Engineer: The target is the acyl carrier protein of Serpula lacrymans var. lacrymans: MFLRRLCNIANGTRRPSSVPHRLPHIRFSAAASLTRDNVQARVLNVVRGFEKVDSVKLSVDSSFAENLGLDSLDTVELVMAMEEEFAIEIPDAEADGIKTVQQAIEYIAKTPEAH

The starting design is a 94-residue minibinder: QSPDYAHVLRLLRRLFRRFRRLSPEGAIAWFFDILELFRERYGRGNEELYREFRKAWERLMRRAGKIDPEDYAEWKRIMQEFFREMIDFLERQQ

The two are predicted to dock like this:
């Protein structure tokens, strides 16, 4: 049914550079690469990079301190690692409230400059 | 094995910003916890950083001996000087 295709085309665009076209001249923005699934996969990878973290215990619901055993210094370093991964700065007030993997995902997914 | 001083500087700046936002009582408890962890992770194997940490710590303890132990605001103030000393050292290394 072609109506569903038309609806999908109306969204943002990112153009492949060298082709003039009438067809999807429309490019999906870089923001399209930041689906919640993309953010989740990258956050989980950042967390896995910590040596203390047991990958078997790691899930979206994991608490950094209680489930993953990260200490107070580790959690600050984790916030810094996420800032580097997504090229953002997380304000200290917001960073203080990020205590679980899900909270990190939620913050980053709603952050417009994240990429 | 020495830590990257640029990373340590970024870390200390963030720790200091968090410290400043805590109540005096919360800041004191957090300070001792976080500094023990920091010393263990970054002081080991780096004689220069450890020496500066020790100097800043000794100054802190001398000031602490002159304040009312229940004056938590003054405790927080002298602990801020510890952060500034460490950050100043690391900034000079950049």
């Amino acid at each position: 049914m072609f109506l569903r295709r038309l609806c999908n085309i109306a969204n943002g665009t990112r153009r492949p550079s060298s082709v003039p076209h009438r067809l999807p001249h429309i490019r999906f923005s870089a923001a399209a690469s930041l689906t919640r699934d993309n953010v989740q996969a990258r956050v989980l990878n950042v967390v896995r990079g910590f040596e203390k973290v047991d990958s078997v215990k790691l899930s979206v619901d994991s608490s950094f301190a209680e489930n993953l055993g990260l200490d107070s210094l580790d959690t600050v370093e984790l916030v810094m690692a996420m800032e580097e991964e997504f090229a953002i700065e997380i304000p200290d007030a917001e960073a203080d409230g990020i205590k679980t993997v899900q909270q990190a995902i939620e913050y980053i997914a709603k952050t417009p400059e994240a990429h | 094995q020495s830590p990257d001083y640029a990373h340590v500087l970024r870390l200390l700046r963030r720790l200091f910003r968090r410290f400043r936002r805590l109540s005096p009582e919360g800041a004191i408890a957090w300070f001792f916890d976080i500094l023990e962890l920091f010393r263990e992770r970054y002081g080991r194997g780096n004689e220069e950083l450890y020496r500066e940490f020790r100097k800043a710590w000794e100054r802190l303890m001398r000031r602490a001996g002159k304040i009312d132990p229940e004056d938590y605001a003054e405790w927080k103030r002298i602990m801020q000087e510890f952060f500034r000393e460490m950050i100043d050292f690391l900034e000079r290394q950049q």

How does it sit?

Analyst: All structures and binding effects here are computed, not measured. The binder's first helix lays Leu11 and Leu15 against target Leu73 and Val76, while its arginines pair with target Glu83, Glu84, Asp92 and Asp96. Its second helix covers the target from Asp71 to Asp74.

Engineer: Binder Leu15 rests on target Leu73 and Val76. Would Leu15Ile strengthen the grip?

Analyst: No, predicted binding stays roughly where it was, so the start remains the current lead. Isoleucine only grazes both residues, but the binder shifts and its Asp33 hydrogen-bonds to target Ser72, perhaps compensating.

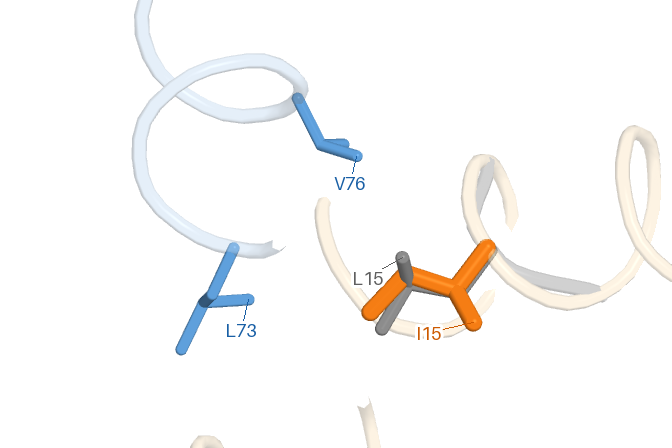
Leu15Ile by target Leu73 and Val76, with the old binder overlaid on the new pose: old side chain gray, new orange, target residues blue. Each close-up shows one of several predicted models, with close polar atoms joined by dashes; the description keeps to bonds found in a majority of the models.

Engineer: Binder Arg10 contacts target Met80 and Glu84, Arg21 meets target Asp92 and Asp96, and Phe38 brushes target Leu73. Does Arg10Phe+Arg21Leu+Phe38Lys disrupt association?

Analyst: Yes, predicted association is severely disrupted, with no reliable placement. Lost salt bridges or a charge near hydrophobic side chains could be responsible.

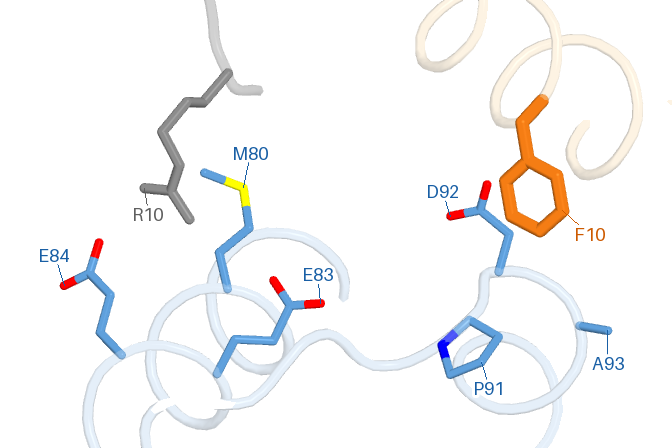
Arg10Phe overlaid on the earlier pose, near target Met80, Glu83 and Glu84.

Engineer: Binder Leu11 touches target Leu73, Val76, Glu77 and Met80, while Arg14 bridges target Glu83 and Asp92 and bonds to the Ile90 backbone. Does Arg10Tyr+Leu11Met+Arg14Lys lose affinity?

Analyst: Yes, much of the predicted affinity is lost, and the pose is uncertain. Lysine may not reproduce arginine's spread of hydrogen bonds, though no substitution is isolated.

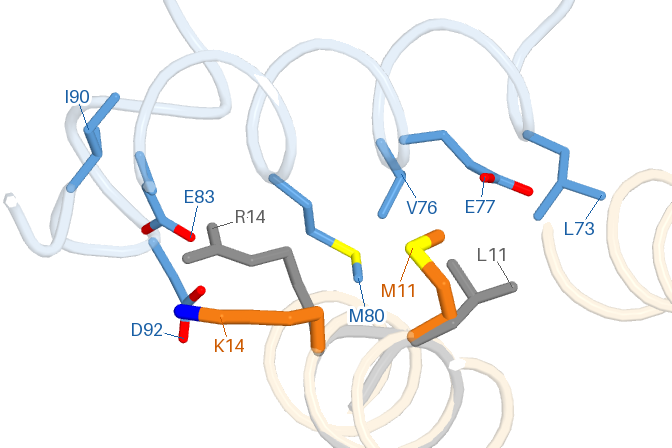
Arg14Lys and Leu11Met overlaid near target Leu73, Met80, Glu83 and Asp92.

Engineer: I'm deciding whether to order Arg10Ser+Arg17Val+Arg18Thr. These arginines pair with target Glu84, Asp92 and Asp96, respectively. Does it bind better or worse than the current lead?

Analyst: Far worse; predicted binding drops, and no dependable complex emerges. Shedding so much positive charge probably suits this acidic surface poorly.

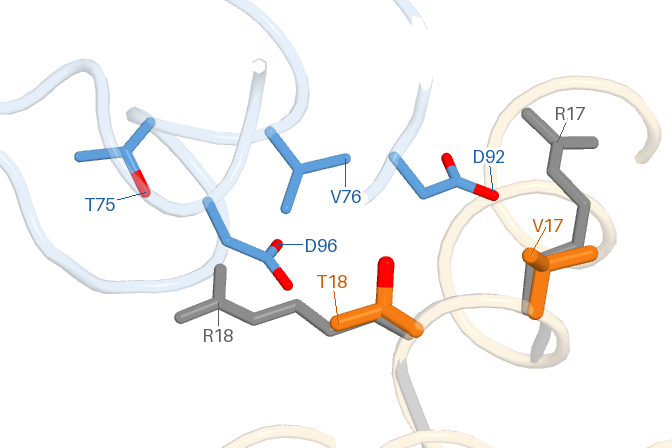
Arg17Val and Arg18Thr overlaid near target Asp92 and Asp96.

Engineer: On the second helix, binder Arg41 pairs with target Asp71 and Asp74 and leans on Leu73. Would Arg10Asp+Arg18His+Arg41Tyr strengthen the grip?

Analyst: No, it greatly weakens the modelled grip, leaving no clear pose. Both helices give up salt bridges, and aspartate may repel the target's acids.

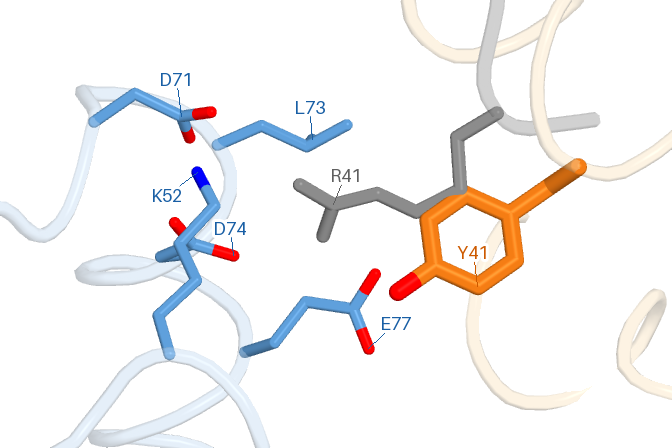
Arg41Tyr overlaid near target Asp71, Leu73 and Asp74.

Engineer: Binder Phe38 only brushes target Leu73. Does Phe38His disrupt association?

Analyst: Yes, badly, and the prediction settles on no trustworthy arrangement. That faint contact doesn't explain it; phenylalanine may support the binder's own fold.

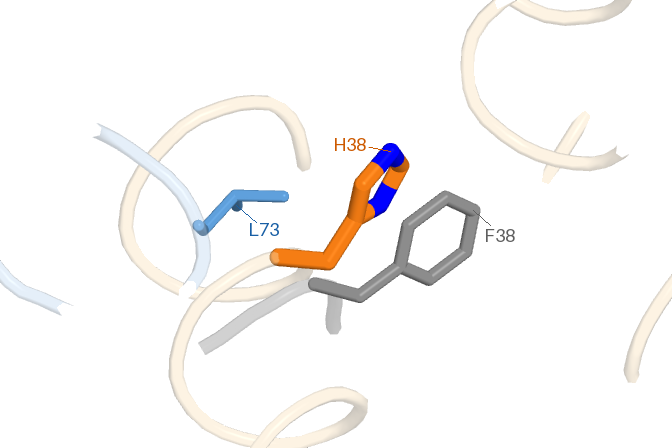
Phe38His beside target Leu73.

Engineer: Besides pairing with target aspartates, binder Arg41 sits near the positive target Lys52. Does Arg41Gln lose affinity?

Analyst: Yes, predicted affinity falls steeply, with no secure pose. Neutral glutamine cannot form the salt bridges, which apparently outweigh any repulsion from that lysine.

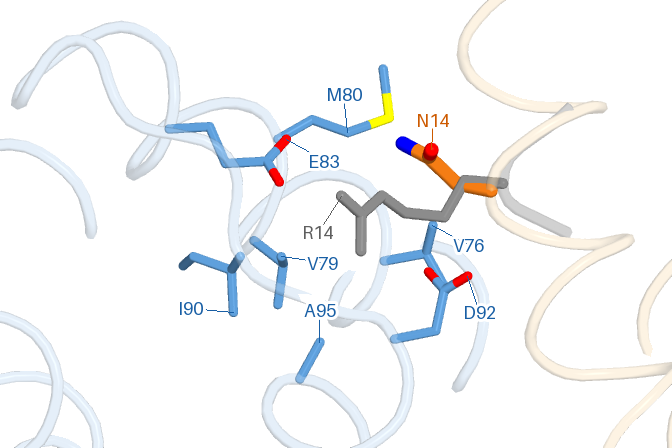
Arg41Gln overlaid near target Lys52, Asp71 and Asp74.

Engineer: Before going on, check the order of that last variant against Arg14Asn+Trp30Tyr+Arg41Leu, which replaces two salt-bridging arginines and a tryptophan grazing target Ser72. Does that combination bind better or worse?

Analyst: The combination comes first, just ahead of Arg41Gln, and is also predicted to bind far worse, without a credible pose. It probably loses charged anchors on both helices, including the link to target Glu83, Ile90 and Asp92. Arg41Gln suggests that losing just the second helix's anchor can suffice.

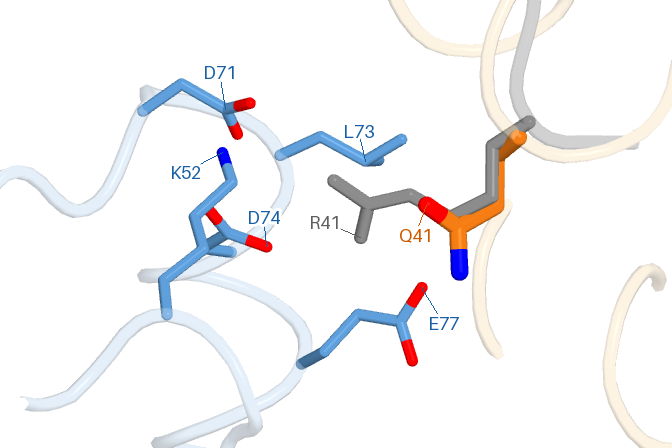
Arg41Gln appears here near target Lys52, Asp71 and Asp74, while the preceding close-up, contrary to its caption, shows Arg14Asn near target Glu83, Ile90 and Asp92.

Engineer: Binder Ile34 lies against target Ser72 and Leu73, while binder Gln1 and Asp33 make no lasting contact. Would Gln1Ser+Asp33Glu+Ile34Thr strengthen the grip?

Analyst: Yes, it strengthens predicted binding and becomes the current lead. Thr34 hydrogen-bonds to target Ser72 while still covering Leu73, Glu33 skims target Asp71 and Ser72, and Ser1 stays uninvolved. At target Glu77, binder Tyr42 gains packing and His7 loses its hydrogen bond. Threonine plausibly suits this partly polar spot, but the credit can't be divided.

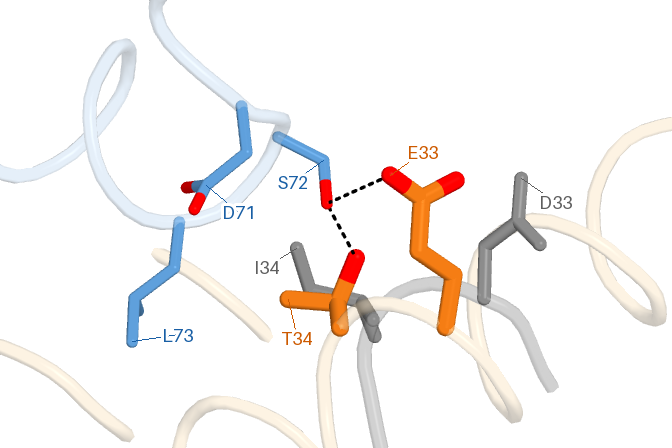
Ile34Thr and Asp33Glu with target Asp71, Ser72 and Leu73.

Engineer: Binder Arg10 now contacts target Met80, Glu83 and Glu84, Leu15 keeps its packing, and Arg21 meets target Ala93 and Asp96. Does Arg10Lys+Leu15Ala+Arg21Ser disrupt association?

Analyst: No, predicted association is essentially unaffected, and the lead stands. In a shifted pose, Lys10 pairs with target Glu84, Ala15 grazes target Val76 and Ser21 touches target Asp92. New contacts from binder His7 and Trp30 may offset the losses.

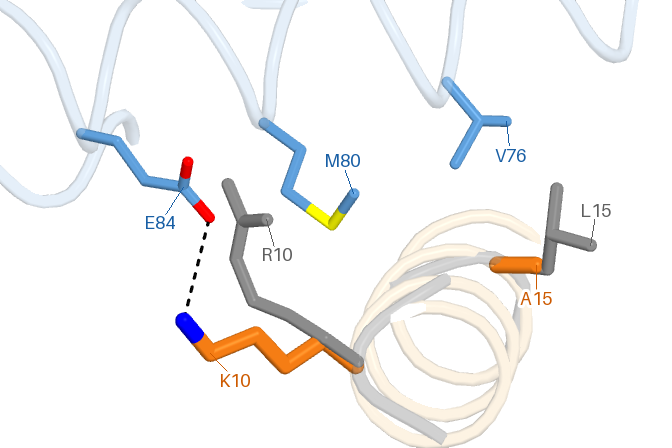
Arg10Lys and Leu15Ala by target Val76, Met80 and Glu84, with the old binder overlaid on the new pose.

Engineer: In the current lead, binder His7 lightly touches target Met80 and Glu84. Does His7Tyr lose affinity?

Analyst: No, it gains predicted affinity and is carried forward. Tyrosine hydrogen-bonds to target Glu77 and rests against Met80, its longer reach probably allowing both. That seems to outweigh binder Arg10 losing target Glu84 and binder Leu11 losing target Val76.

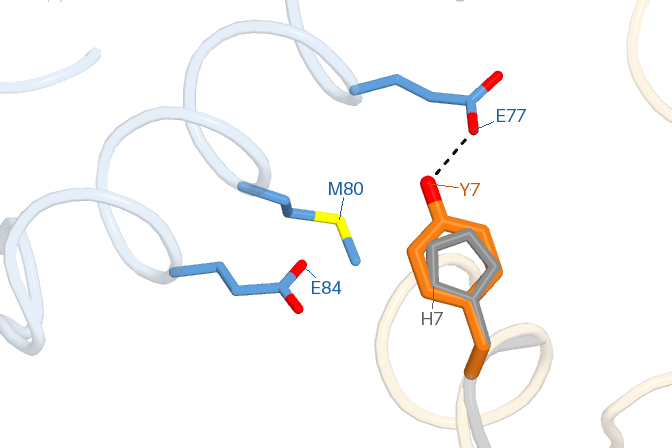
His7Tyr with target Glu77, Met80 and Glu84.

Engineer: I'm considering ordering Arg41Phe. That arginine now pairs with target Asp71, Asp74 and Glu77. Is binding better or worse?

Analyst: Far worse in the prediction, with no convincing placement. A ring might cover target Leu73 but, like glutamine, offers the acids no countercharge.

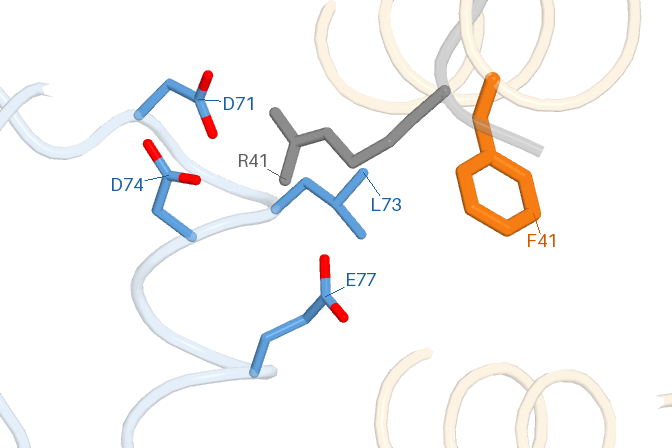
Arg41Phe overlaid near target Asp71, Leu73, Asp74 and Glu77.

Engineer: Binder Arg17 pairs with target Asp92, while Glu33 skims target Ser72 and Thr34 bonds to it. Would Arg17Tyr+Glu33Leu+Thr34Gln strengthen the grip?

Analyst: No, the computed grip weakens sharply. Tyr17 lies against target Asp92, Ala93 and Asp96, Leu33 has no stable partner, and Gln34 keeps the hydrogen bond but leaves target Leu73. Losing that packing and the salt bridge may matter, though other contacts also rearrange.

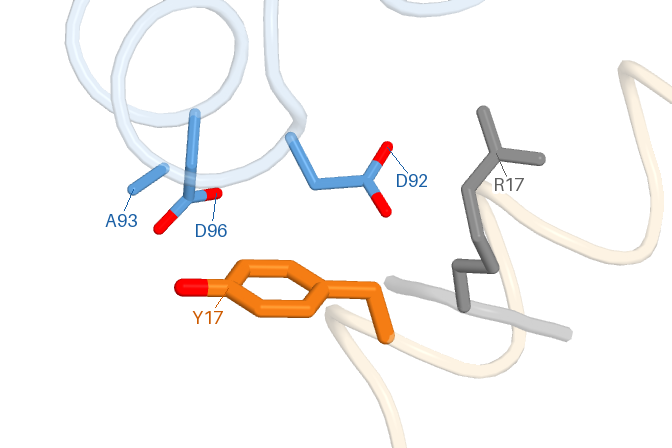
Arg17Tyr with target Asp92, Ala93 and Asp96.

Engineer: Binder Tyr7 and Tyr42 hydrogen-bond to target Glu77, and Arg10 rests on target Met80. Does Tyr7Leu+Arg10Asp+Tyr42Asn disrupt association?

Analyst: Yes, modelled association suffers heavily, and the pose is unresolved. Removing both tyrosines while adding negative charge is a plausible cause.

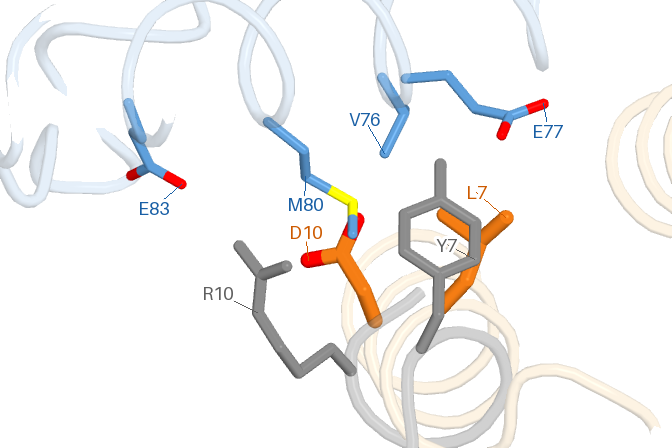
Tyr7Leu and Arg10Asp overlaid near target Glu77, Met80 and Glu83.

Engineer: Binder Leu11 nestles among target Leu73, Glu77 and Met80. Does Leu11Asp lose affinity?

Analyst: Yes, the predicted loss is large, with no reliable pose. Aspartate would probably bury a charge in a greasy patch, next to another acid.

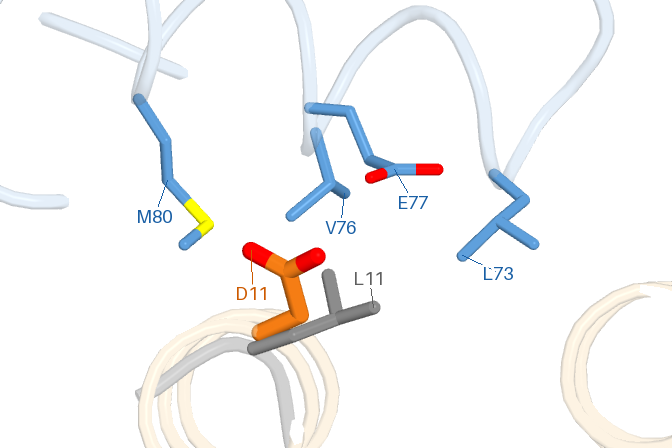
Leu11Asp overlaid near target Leu73, Val76, Glu77 and Met80.

Engineer: I might order Arg18Leu. That arginine now only skirts target Thr75, Val76 and Asp96. Better or worse than the current lead?

Analyst: Neither, predicted binding is about the same, so it isn't kept. Leucine just grazes target Val76; with the salt bridge already gone, there was probably little to lose.

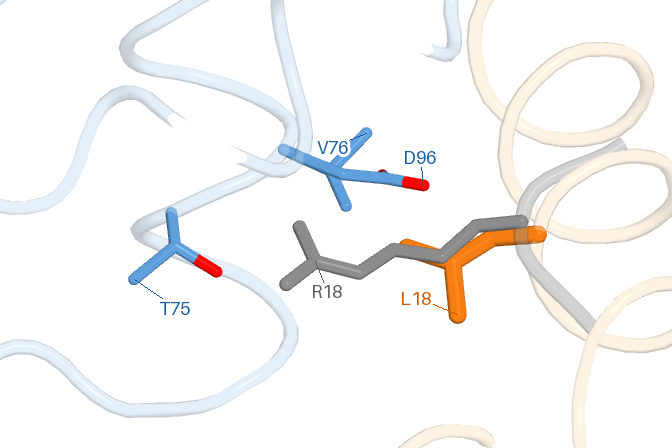
Arg18Leu with target Thr75, Val76 and Asp96.

Engineer: Binder Arg10 still rests on target Met80. Would Arg10Pro strengthen the grip?

Analyst: No, expected binding hardly moves, and the lead is unchanged. Proline brushes target Met80, and binder Thr34 gains packing against target Ser72. Proline often strains helices, and the contacts don't explain why it is tolerated here.

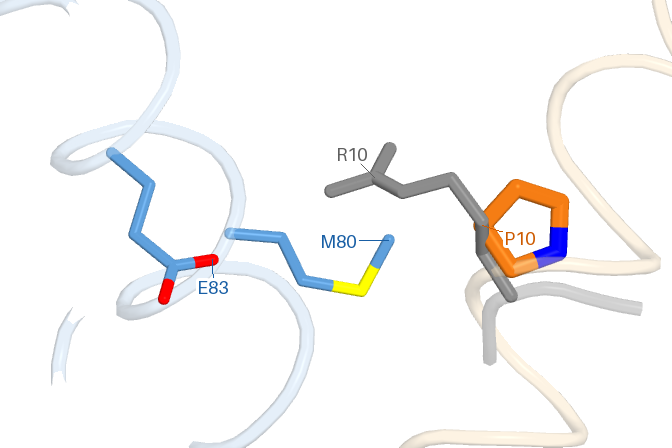
Arg10Pro with target Met80 and Glu83.

Engineer: Which design is best overall?

Analyst: Gln1Ser+His7Tyr+Asp33Glu+Ile34Thr, which has a confidently modelled interface and is predicted to bind far better than the start: SSPDYAYVLRLLRRLFRRFRRLSPEGAIAWFFETLELFRERYGRGNEELYREFRKAWERLMRRAGKIDPEDYAEWKRIMQEFFREMIDFLERQQ

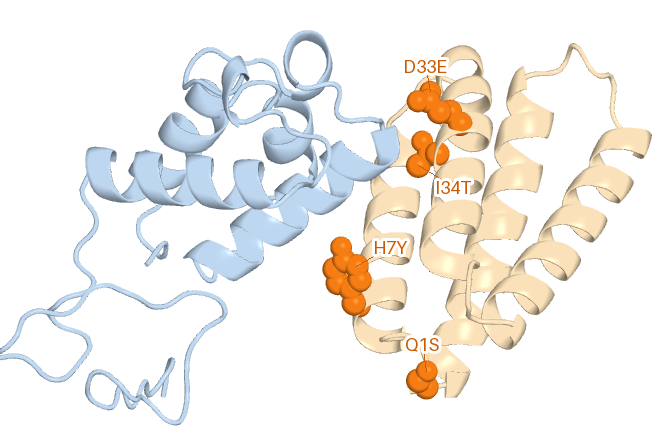
The final complex, with the target pale blue, the binder pale orange and substituted side chains as orange spheres.

Engineer: What does this target want from a binder?

Analyst: The predictions favor a hydrophobic center ringed by positive charge. Binder Leu11, Leu15 and Leu37 cover the patch around target Leu73. Arg41 meets target Asp71, Asp74 and Glu77, while binder Arg14 and Arg17 engage the acids around target Asp92. Tyrosines at binder positions 7 and 42 suit target Glu77, and Thr34 appears to suit target Ser72.

Binder positions 10, 15, 18 and 21 tolerate some substitutions. The predictions argue against neutralizing Arg41, putting an acid at position 11, making Phe38 polar or removing several positive charges at once.